Nanobody variants against a Streptomyces protein-disulfide isomerase

The target is a protein-disulfide isomerase from Streptomyces, possibly a single domain of it: MSDSTAAQTEGRPVLDIWYELQCPDCRTALDDVHTLRARYGDRLELRLRHFPLAKHKHAFAAAQAAEEAAAQGQGWSYVEAVLDRVGELERGGEALLVEIARGLGLDADEFETALIDGRHILIVDADQAEGKAIGVTGTPTYVIDGERLDGGRSQDGLRERIEAVVDRLLG

Starting nanobody, numbered sequentially along its chain: QLQLVESGGGLVQAGGSLRLSCTASGSYDAMGWFRQGPGKEREFVAYIIGYRGSTYYADSVKGRFTISRDNAKNTLYLQMNSLKSEDTAVYYCAAETGLTINYFDVWGKGTRVTVSS

Computed backbone of the complex, before any changes:
């Protein structure tokens, strides 16, 4: 039987973060995610949502890679590891994505197969379509309680705006 | 099916120390400790996340509690120092395996800590 935590998630706010793994600003956003997690603990649910930008040649493949890493139990670790090397991804491509998976101890053969056989394409496409439908045009974009928050030209003050919304929802 | 087993709870004098352990049966991305005191809602204590092992603490325990992990043993620890009576609670280990952070989808059964004054 699932624990009562799953039932209680219906009452807590959910912060969706549309991101992609070839976006340098998304590396910076990880620090804000960690700060929010430390401040709110389990009172705030954070979800990473795929939004690969067309201008980034490897972003779609990287989104599929993140889904495979999550299927193998290390989705967050994989996202961190790829974004820590975001500057290498344009040149490194899928070979880098597999190298990172191997470095984390993931099943690299299965990982490589997953990048080819399309098993994660529908999940990534669904996230991207939902993001477009609600007005996401860039990454990172934060959505909570129907309110879309982004930094425009910069990330200055964005976390504080997110915190203000969360604090209001928590009462 | 990922399973979490806590141990190390017990009775301890105020000002004392106690170390909790949580062993995971499989892969996880983040693990943390929560607690529920008598008549209180469950609250966040500390967690460790990602391949870097970044750590985060509730303000009420910062400076007194230390979270750590031993990846070779697949075990999470909570070192609790300078214990106070308000630290009396059932302590739960919880884990995340996906891309939803703070959704903690796997929970242990808990271990009781009683801090006597």
């Amino acid at each position: 039987m699932s624990d009562s935590t799953a039932a209680q998630t219906e009452g807590r706010p959910v912060l969706d973060i549309w991101y992609e793994l070839q976006c340098p600003d998304c590396r910076t956003a990880l620090d804000d995610v960690h700060t929010l997690r430390a401040r709110y603990g389990d009172r705030l649910e954070l979800r990473l949502r795929h939004f690969p930008l067309a201008k980034h040649k490897h972003a779609f493949a990287a989104a599929q890679a993140a889904e495979e890493a999550a299927a193998q139990g290390q989705g967050w670790s994989y996202v961190e590891a790829v974004l820590d090397r975001v500057g290498e991804l344009e040149r490194g491509g899928e070979a880098l994505l597999v190298e990172i998976a191997r470095g984390l101890g993931l099943d690299a053969d299965e990982f490589e197969t997953a990048l080819i056989d399309g098993r994660h394409i529908l999940i990534v496409d669904a996230d991207q379509a939902e993001g477009k439908a609600i007005g996401v045009t860039g990454t990172p974009t934060y959505v909570i309680d129907g309110e879309r928050l982004d930094g425009g030209r910069s990330q200055d003050g964005l976390r504080e705006r997110i915190e203000a919304v969360v604090d209001r929802l928590l009462g | 099916q990922l399973q979490l087993v806590e141990s190390g709870g017990g009775l301890v004098q105020a000002g004392g120390s106690l170390r909790l352990s949580c062993t995971a049966s499989g892969s996880y991305d983040a693990m943390g400790w929560f607690r529920q005191g008598p008549g209180k809602e469950r609250e966040f204590v500390a967690y460790i996340i990602g391949y870097r092992g970044s750590t985060y603490y509730a303000d009420s325990v910062k400076g007194r509690f230390t979270i750590s992990r031993d990846n070779a043993k697949n075990t999470l620890y909570l070192q609790m120092n300078s214990l106070k009576s308000e630290d009396t609670a059932v302590y739960y280990c919880a884990a995340e395996t996906g891309l939803t952070i703070n959704y903690f989808d796997v929970w242990g059964k808990g271990t009781r800590v009683t801090v006597s004054s």

All structures and binding changes come from computational prediction, and none is measured.

1. The swap N102G is predicted to leave binding about the same. Binder Asn102 hydrogen-bonds to the target's Arg37 and to the backbone of its Gly41 and Leu44. Glycine gives these up and keeps only the main-chain bond to target Arg12, which suggests that the amide contributes little overall. The starting design remains the parent.

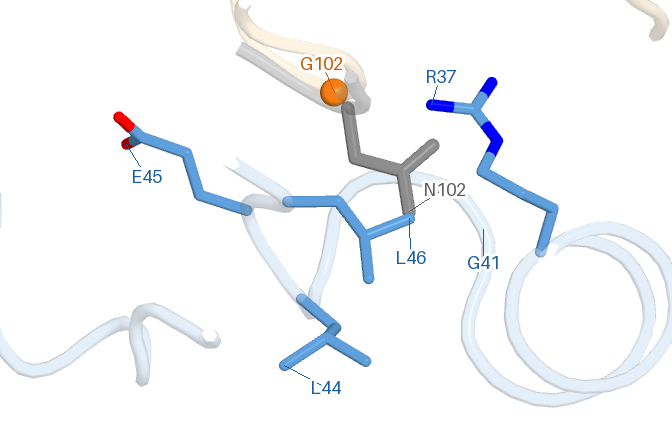
N102G beside target Arg37, Gly41 and Leu44, with the old residue gray, the new one orange and the target's residues blue. These views use one predicted model apiece and draw its polar contacts as dashes; a bond that most other predictions lack is treated as absent in the text.

2. T100W makes no appreciable difference to predicted binding. Binder Thr100 lies against target Glu45 and Arg47, whereas tryptophan touches only Arg47, and the neighboring binder Leu99 stops packing against target Leu48. The large ring seems to be accommodated without finding a new partner, and it is not kept.

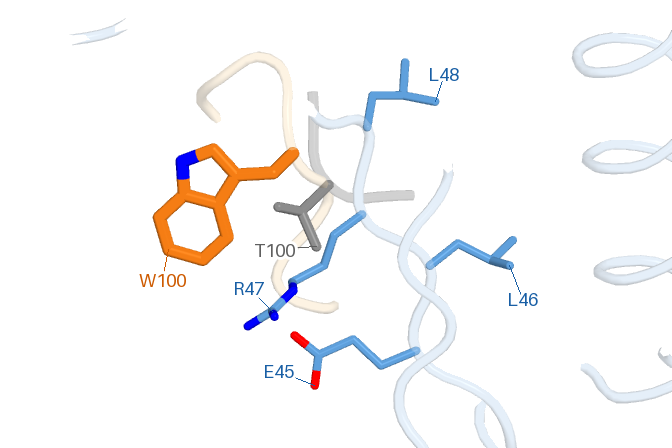
T100W along the target strand from Glu45 to Leu48.

3. R52Y is predicted to impair binding. Binder Arg52 forms a salt bridge with Asp84 on a target helix, although it also sits near the like-charged target Arg27. Tyrosine rests against target Glu80 and offers Asp84 a neutral hydrogen bond, while binder Tyr51 and Tyr56 lose their bonds to target Asp84 and His34, respectively. These changes probably cost more than relieving the repulsion gains, and arginine stays.

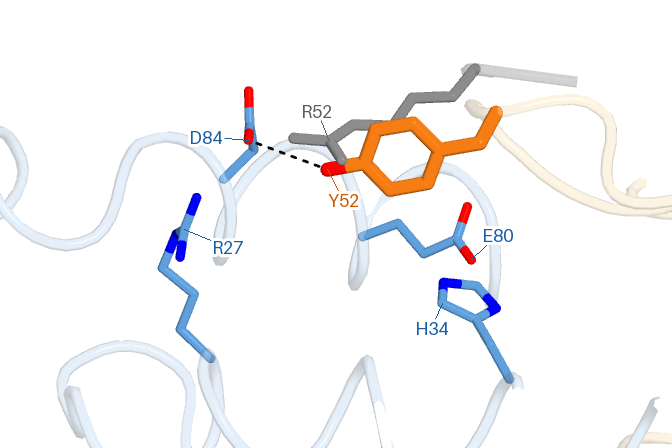
R52Y among target Arg27, His34, Glu80 and Asp84.

4. With D29N, binding is predicted to improve. Both residues, in the binder's first recognition loop, hydrogen-bond to the backbone of target Gly75, Trp76 and Ser77. Asparagine lacks aspartate's bond to the Ser77 side chain, but the loop now engages target Gly73, through main-chain bonds from binder Tyr28 and Asn29 and packing by binder Ser27. A neutral amide may let the loop settle more closely, offsetting some contacts lost by binder Ile49 and Tyr51. This variant becomes the parent.

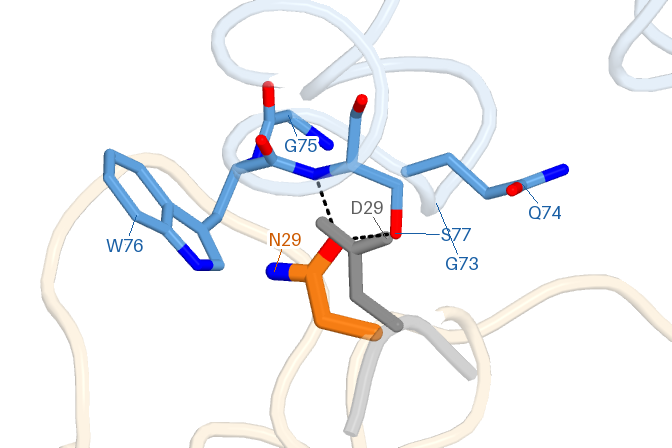
D29N against the target segment from Gly73 to Ser77.

5. G98F/N102F is predicted to impair binding severely. Binder Gly98 shares a main-chain hydrogen bond with target Trp76, whereas Phe98 has no consistent partner. Binder Phe102 trades polar contacts for a largely hydrophobic patch that includes target Val33, Leu46, Leu48 and Trp76. The nanobody shifts, and its Ser27 and Tyr28 lose their hold on target Gly73. Either bulky ring could be responsible, and neither is retained.

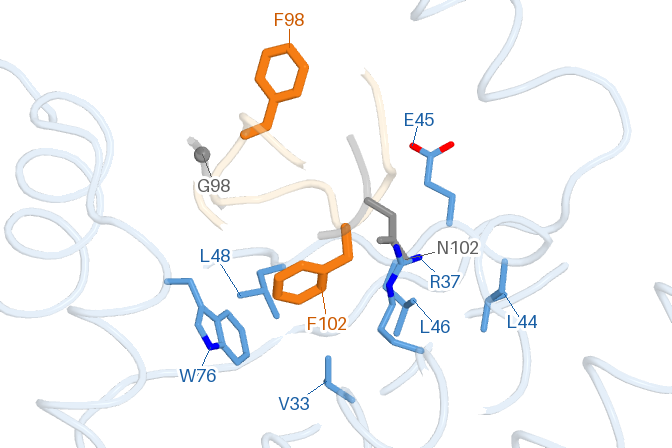
G98F/N102F with target Val33, Arg37, Leu46, Leu48 and Trp76.

6. Y51D brings a large predicted impairment of binding. In the parent, Tyr51 lies across target Ser77, Glu80 and Leu104 and hydrogen-bonds to target Asp84. The variant cannot be placed reliably on the target, so its contacts are unknown. Plausibly, aspartate both removes the aromatic surface and brings a negative charge toward two acidic side chains. The parent is unchanged.

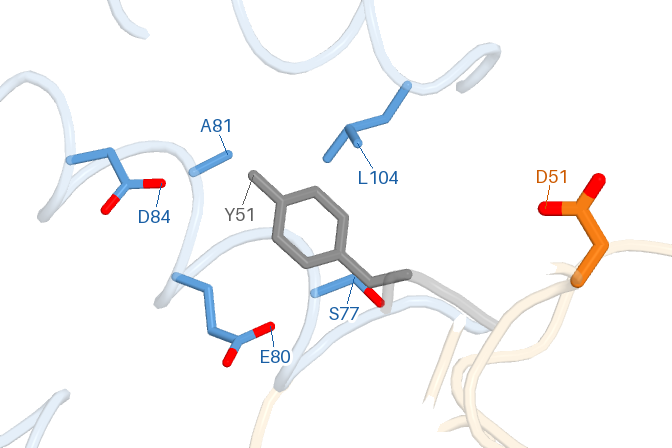
Y51D, with the variant overlaid on the parent's pose, near target Ser77, Glu80, Asp84 and Leu104.

7. The pair N102G/Y103R is predicted to improve binding. Binder Tyr103 touches target Gln8 and Glu45, and arginine keeps the Glu45 contact while adding a salt bridge to it. Binder Gly102 only grazes the target loops that asparagine had bonded to. Since N102G alone made little difference in round 1, the new charge is the likelier cause, though Y103R is not tested separately. Both swaps pass into the parent.

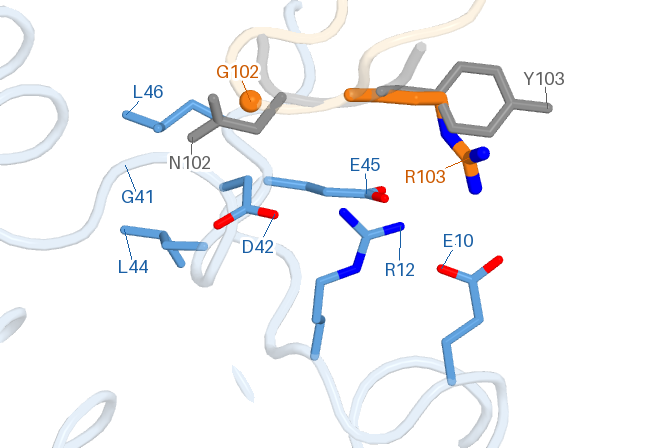
N102G/Y103R near target Arg12, Gly41, Asp42, Leu44 and Glu45.

8. Restoring aspartate with N29D is predicted to impair binding. Binder Asp29 bonds to the side chain of target Ser77 but not to the backbone of target Gly75. It keeps its own main-chain bond to target Gly73, yet binder Tyr28 loses the equivalent bond and binder Ser27 loses its packing. Together with round 4, this suggests that asparagine seats the surrounding loop better, and Asn29 stays.

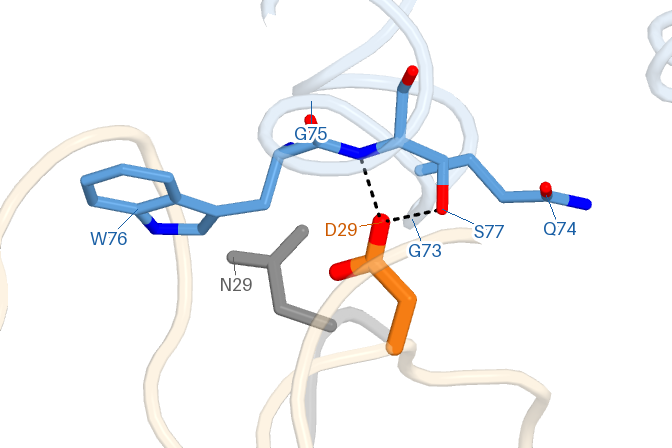
N29D beside target Gly73, Gln74, Gly75, Trp76 and Ser77.

9. After I101V, predicted binding is essentially unchanged. Like binder Ile101, valine nestles against target Arg37, Leu46 and Trp76 and pairs its backbone with that of Leu46. Binder Leu99 loses contact with target Glu67, but the shorter branched side chain appears to serve this patch about as well. The parent keeps isoleucine.

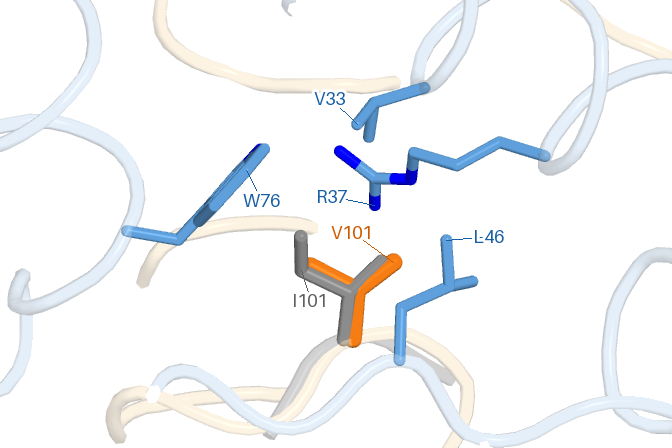
I101V among target Val33, Arg37, Leu46 and Trp76.

10. G50S is predicted to improve binding. Binder Gly50 makes no persistent contact, and serine only brushes target Gln74 and Ser77, so the contacts do not explain the gain. Serine might restrict the backbone next to binder Tyr51 and Arg52, but that is conjecture. The swap is carried forward.

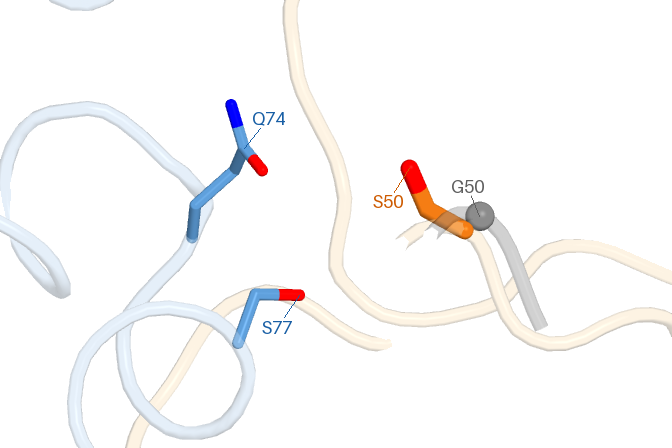
G50S near target Gln74 and Ser77.

11. T100I leaves predicted binding level with the parent's. Isoleucine lies against target Glu45 and Arg47 just as threonine does, although binder Gly102 loses its main-chain bond to target Arg12. As in round 2, the threonine hydroxyl seems dispensable, but replacing it offers no advantage and binder Thr100 remains.

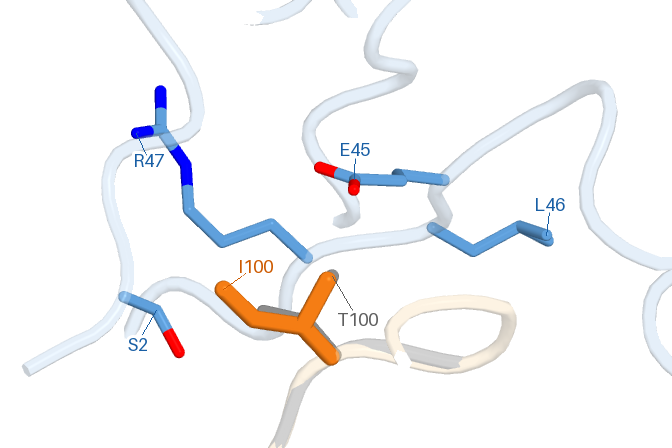
T100I with target Ser2, Glu45, Leu46 and Arg47.

12. For F104Y, the prediction is little or no change in binding. Binder Phe104 touches Asp42 in a target loop, while the more polar tyrosine finds no lasting contact. That packing therefore appears to matter little, and the swap is not adopted.

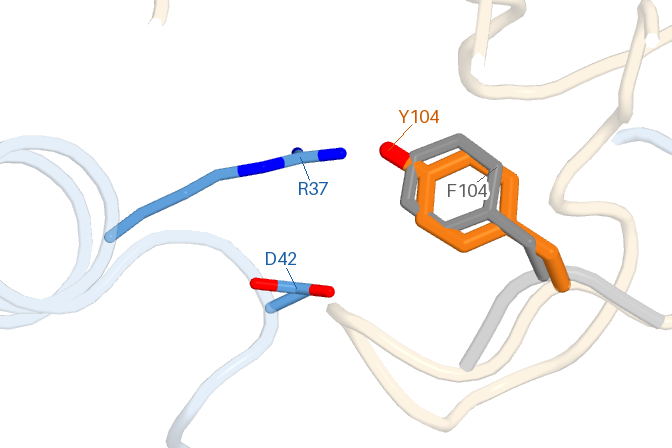
F104Y near target Arg37 and Asp42.

13. Y28R is predicted to impair binding. Either residue at this binder position makes the same main-chain hydrogen bond with target Gly73, so the contacts leave the loss unexplained. The aromatic ring may help to shape the binder's own loop. Tyrosine is retained.

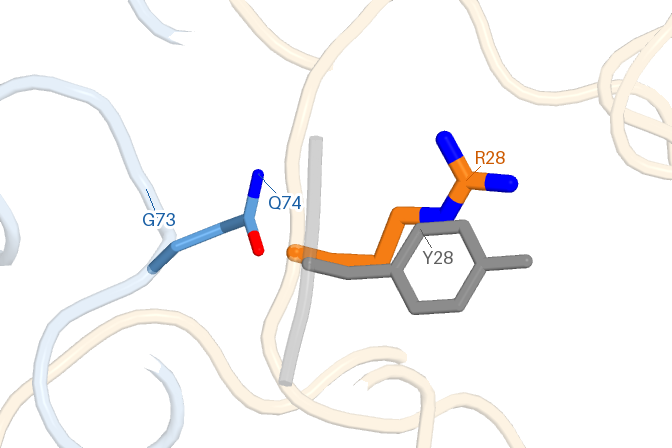
Y28R beside target Gly73 and Gln74.

14. With Y51F/G102L, predicted binding is impaired. Binder Phe51 preserves the ring's packing on the target helix but has no hydroxyl to bond with target Asp84. Binder Leu102 touches target Arg37 and Gly41 in place of glycine's main-chain bond to target Arg12, and binder Tyr47 gains a bond to that same Arg37. The Arg12 bond disappeared without penalty in round 11, so the missing hydroxyl or leucine's bulk is the likelier cause, though this round cannot separate them. Both swaps are dropped.

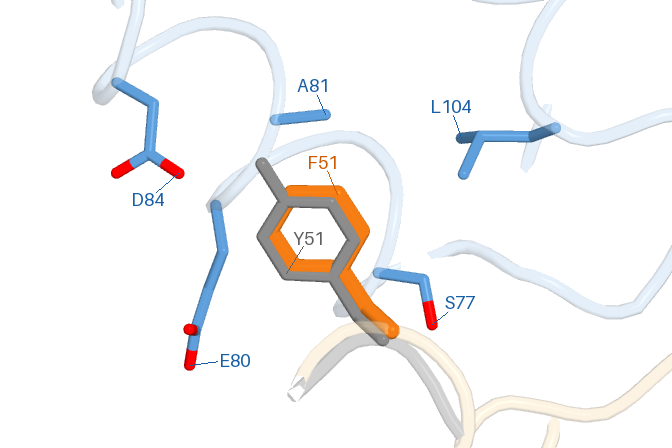
Y51F against target Ser77, Glu80, Ala81, Asp84 and Leu104.

15. N29I/T97G is predicted to impair binding greatly. Binder Ile29, whose side chain cannot hydrogen-bond, retains only packing on target Gln74 from asparagine's whole network. Binder Thr97 rests on target Gly73 and pairs with the backbone of target Gln74 and Gly75, whereas glycine keeps only the Gly75 bond. Binder Tyr28 also loses its bond to target Gly73, and new bonds from binder Ser27 apparently do not compensate. Both swaps disturb contacts with the same target loop, so neither can be singled out, and the parent stands.

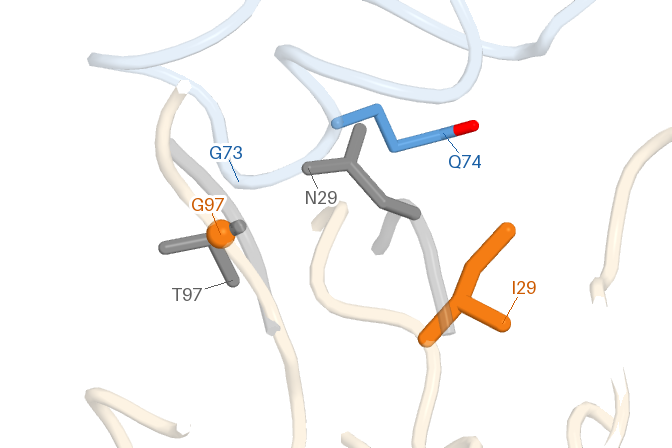
N29I/T97G near target Gly73 and Gln74, with the parent overlaid on the variant's pose.

The best design is the variant from round 10, which carries D29N/G50S/N102G/Y103R and has a confidently modelled interface. It is predicted to bind far better than the starting nanobody.

Its sequence: QLQLVESGGGLVQAGGSLRLSCTASGSYNAMGWFRQGPGKEREFVAYIISYRGSTYYADSVKGRFTISRDNAKNTLYLQMNSLKSEDTAVYYCAAETGLTIGRFDVWGKGTRVTVSS

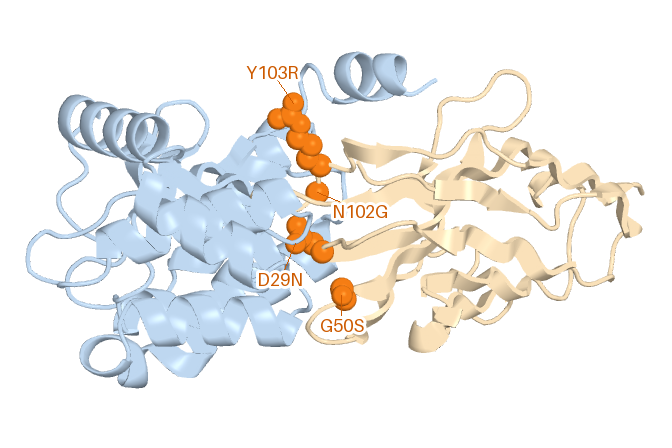
The whole final complex, with the target pale blue, the binder pale orange and the side chains that differ from the start as orange spheres.

The predictions favor a binder that pairs with this target's exposed backbone in two places. Along target Gly73 to Ser77, they prefer asparagine to aspartate at binder position 29, accompanied by main-chain bonds from binder Tyr28, Thr97 and Gly98. Along the target strand, binder Leu99 and Ile101 bond to Leu48 and Leu46 and add hydrophobic packing, with valine an acceptable substitute at 101.

Facing the acidic helix that bears target Glu80 and Asp84, the favored binder residues are tyrosine at 51 and arginine at 52, preceded by serine at 50. Near target Glu45, arginine at binder position 103 is favored together with glycine at 102, although the final model shows packing there without the salt bridge. Binder positions 100 and 104 tolerate the swaps tried.

The predictions argue against an acid at binder position 51, tyrosine in place of the charge at 52, and arginine at 28. On the less direct evidence of paired swaps, they also discourage bulk at 98 and 102, removing the hydroxyl at 51, and combining a nonpolar residue at 29 with glycine at 97.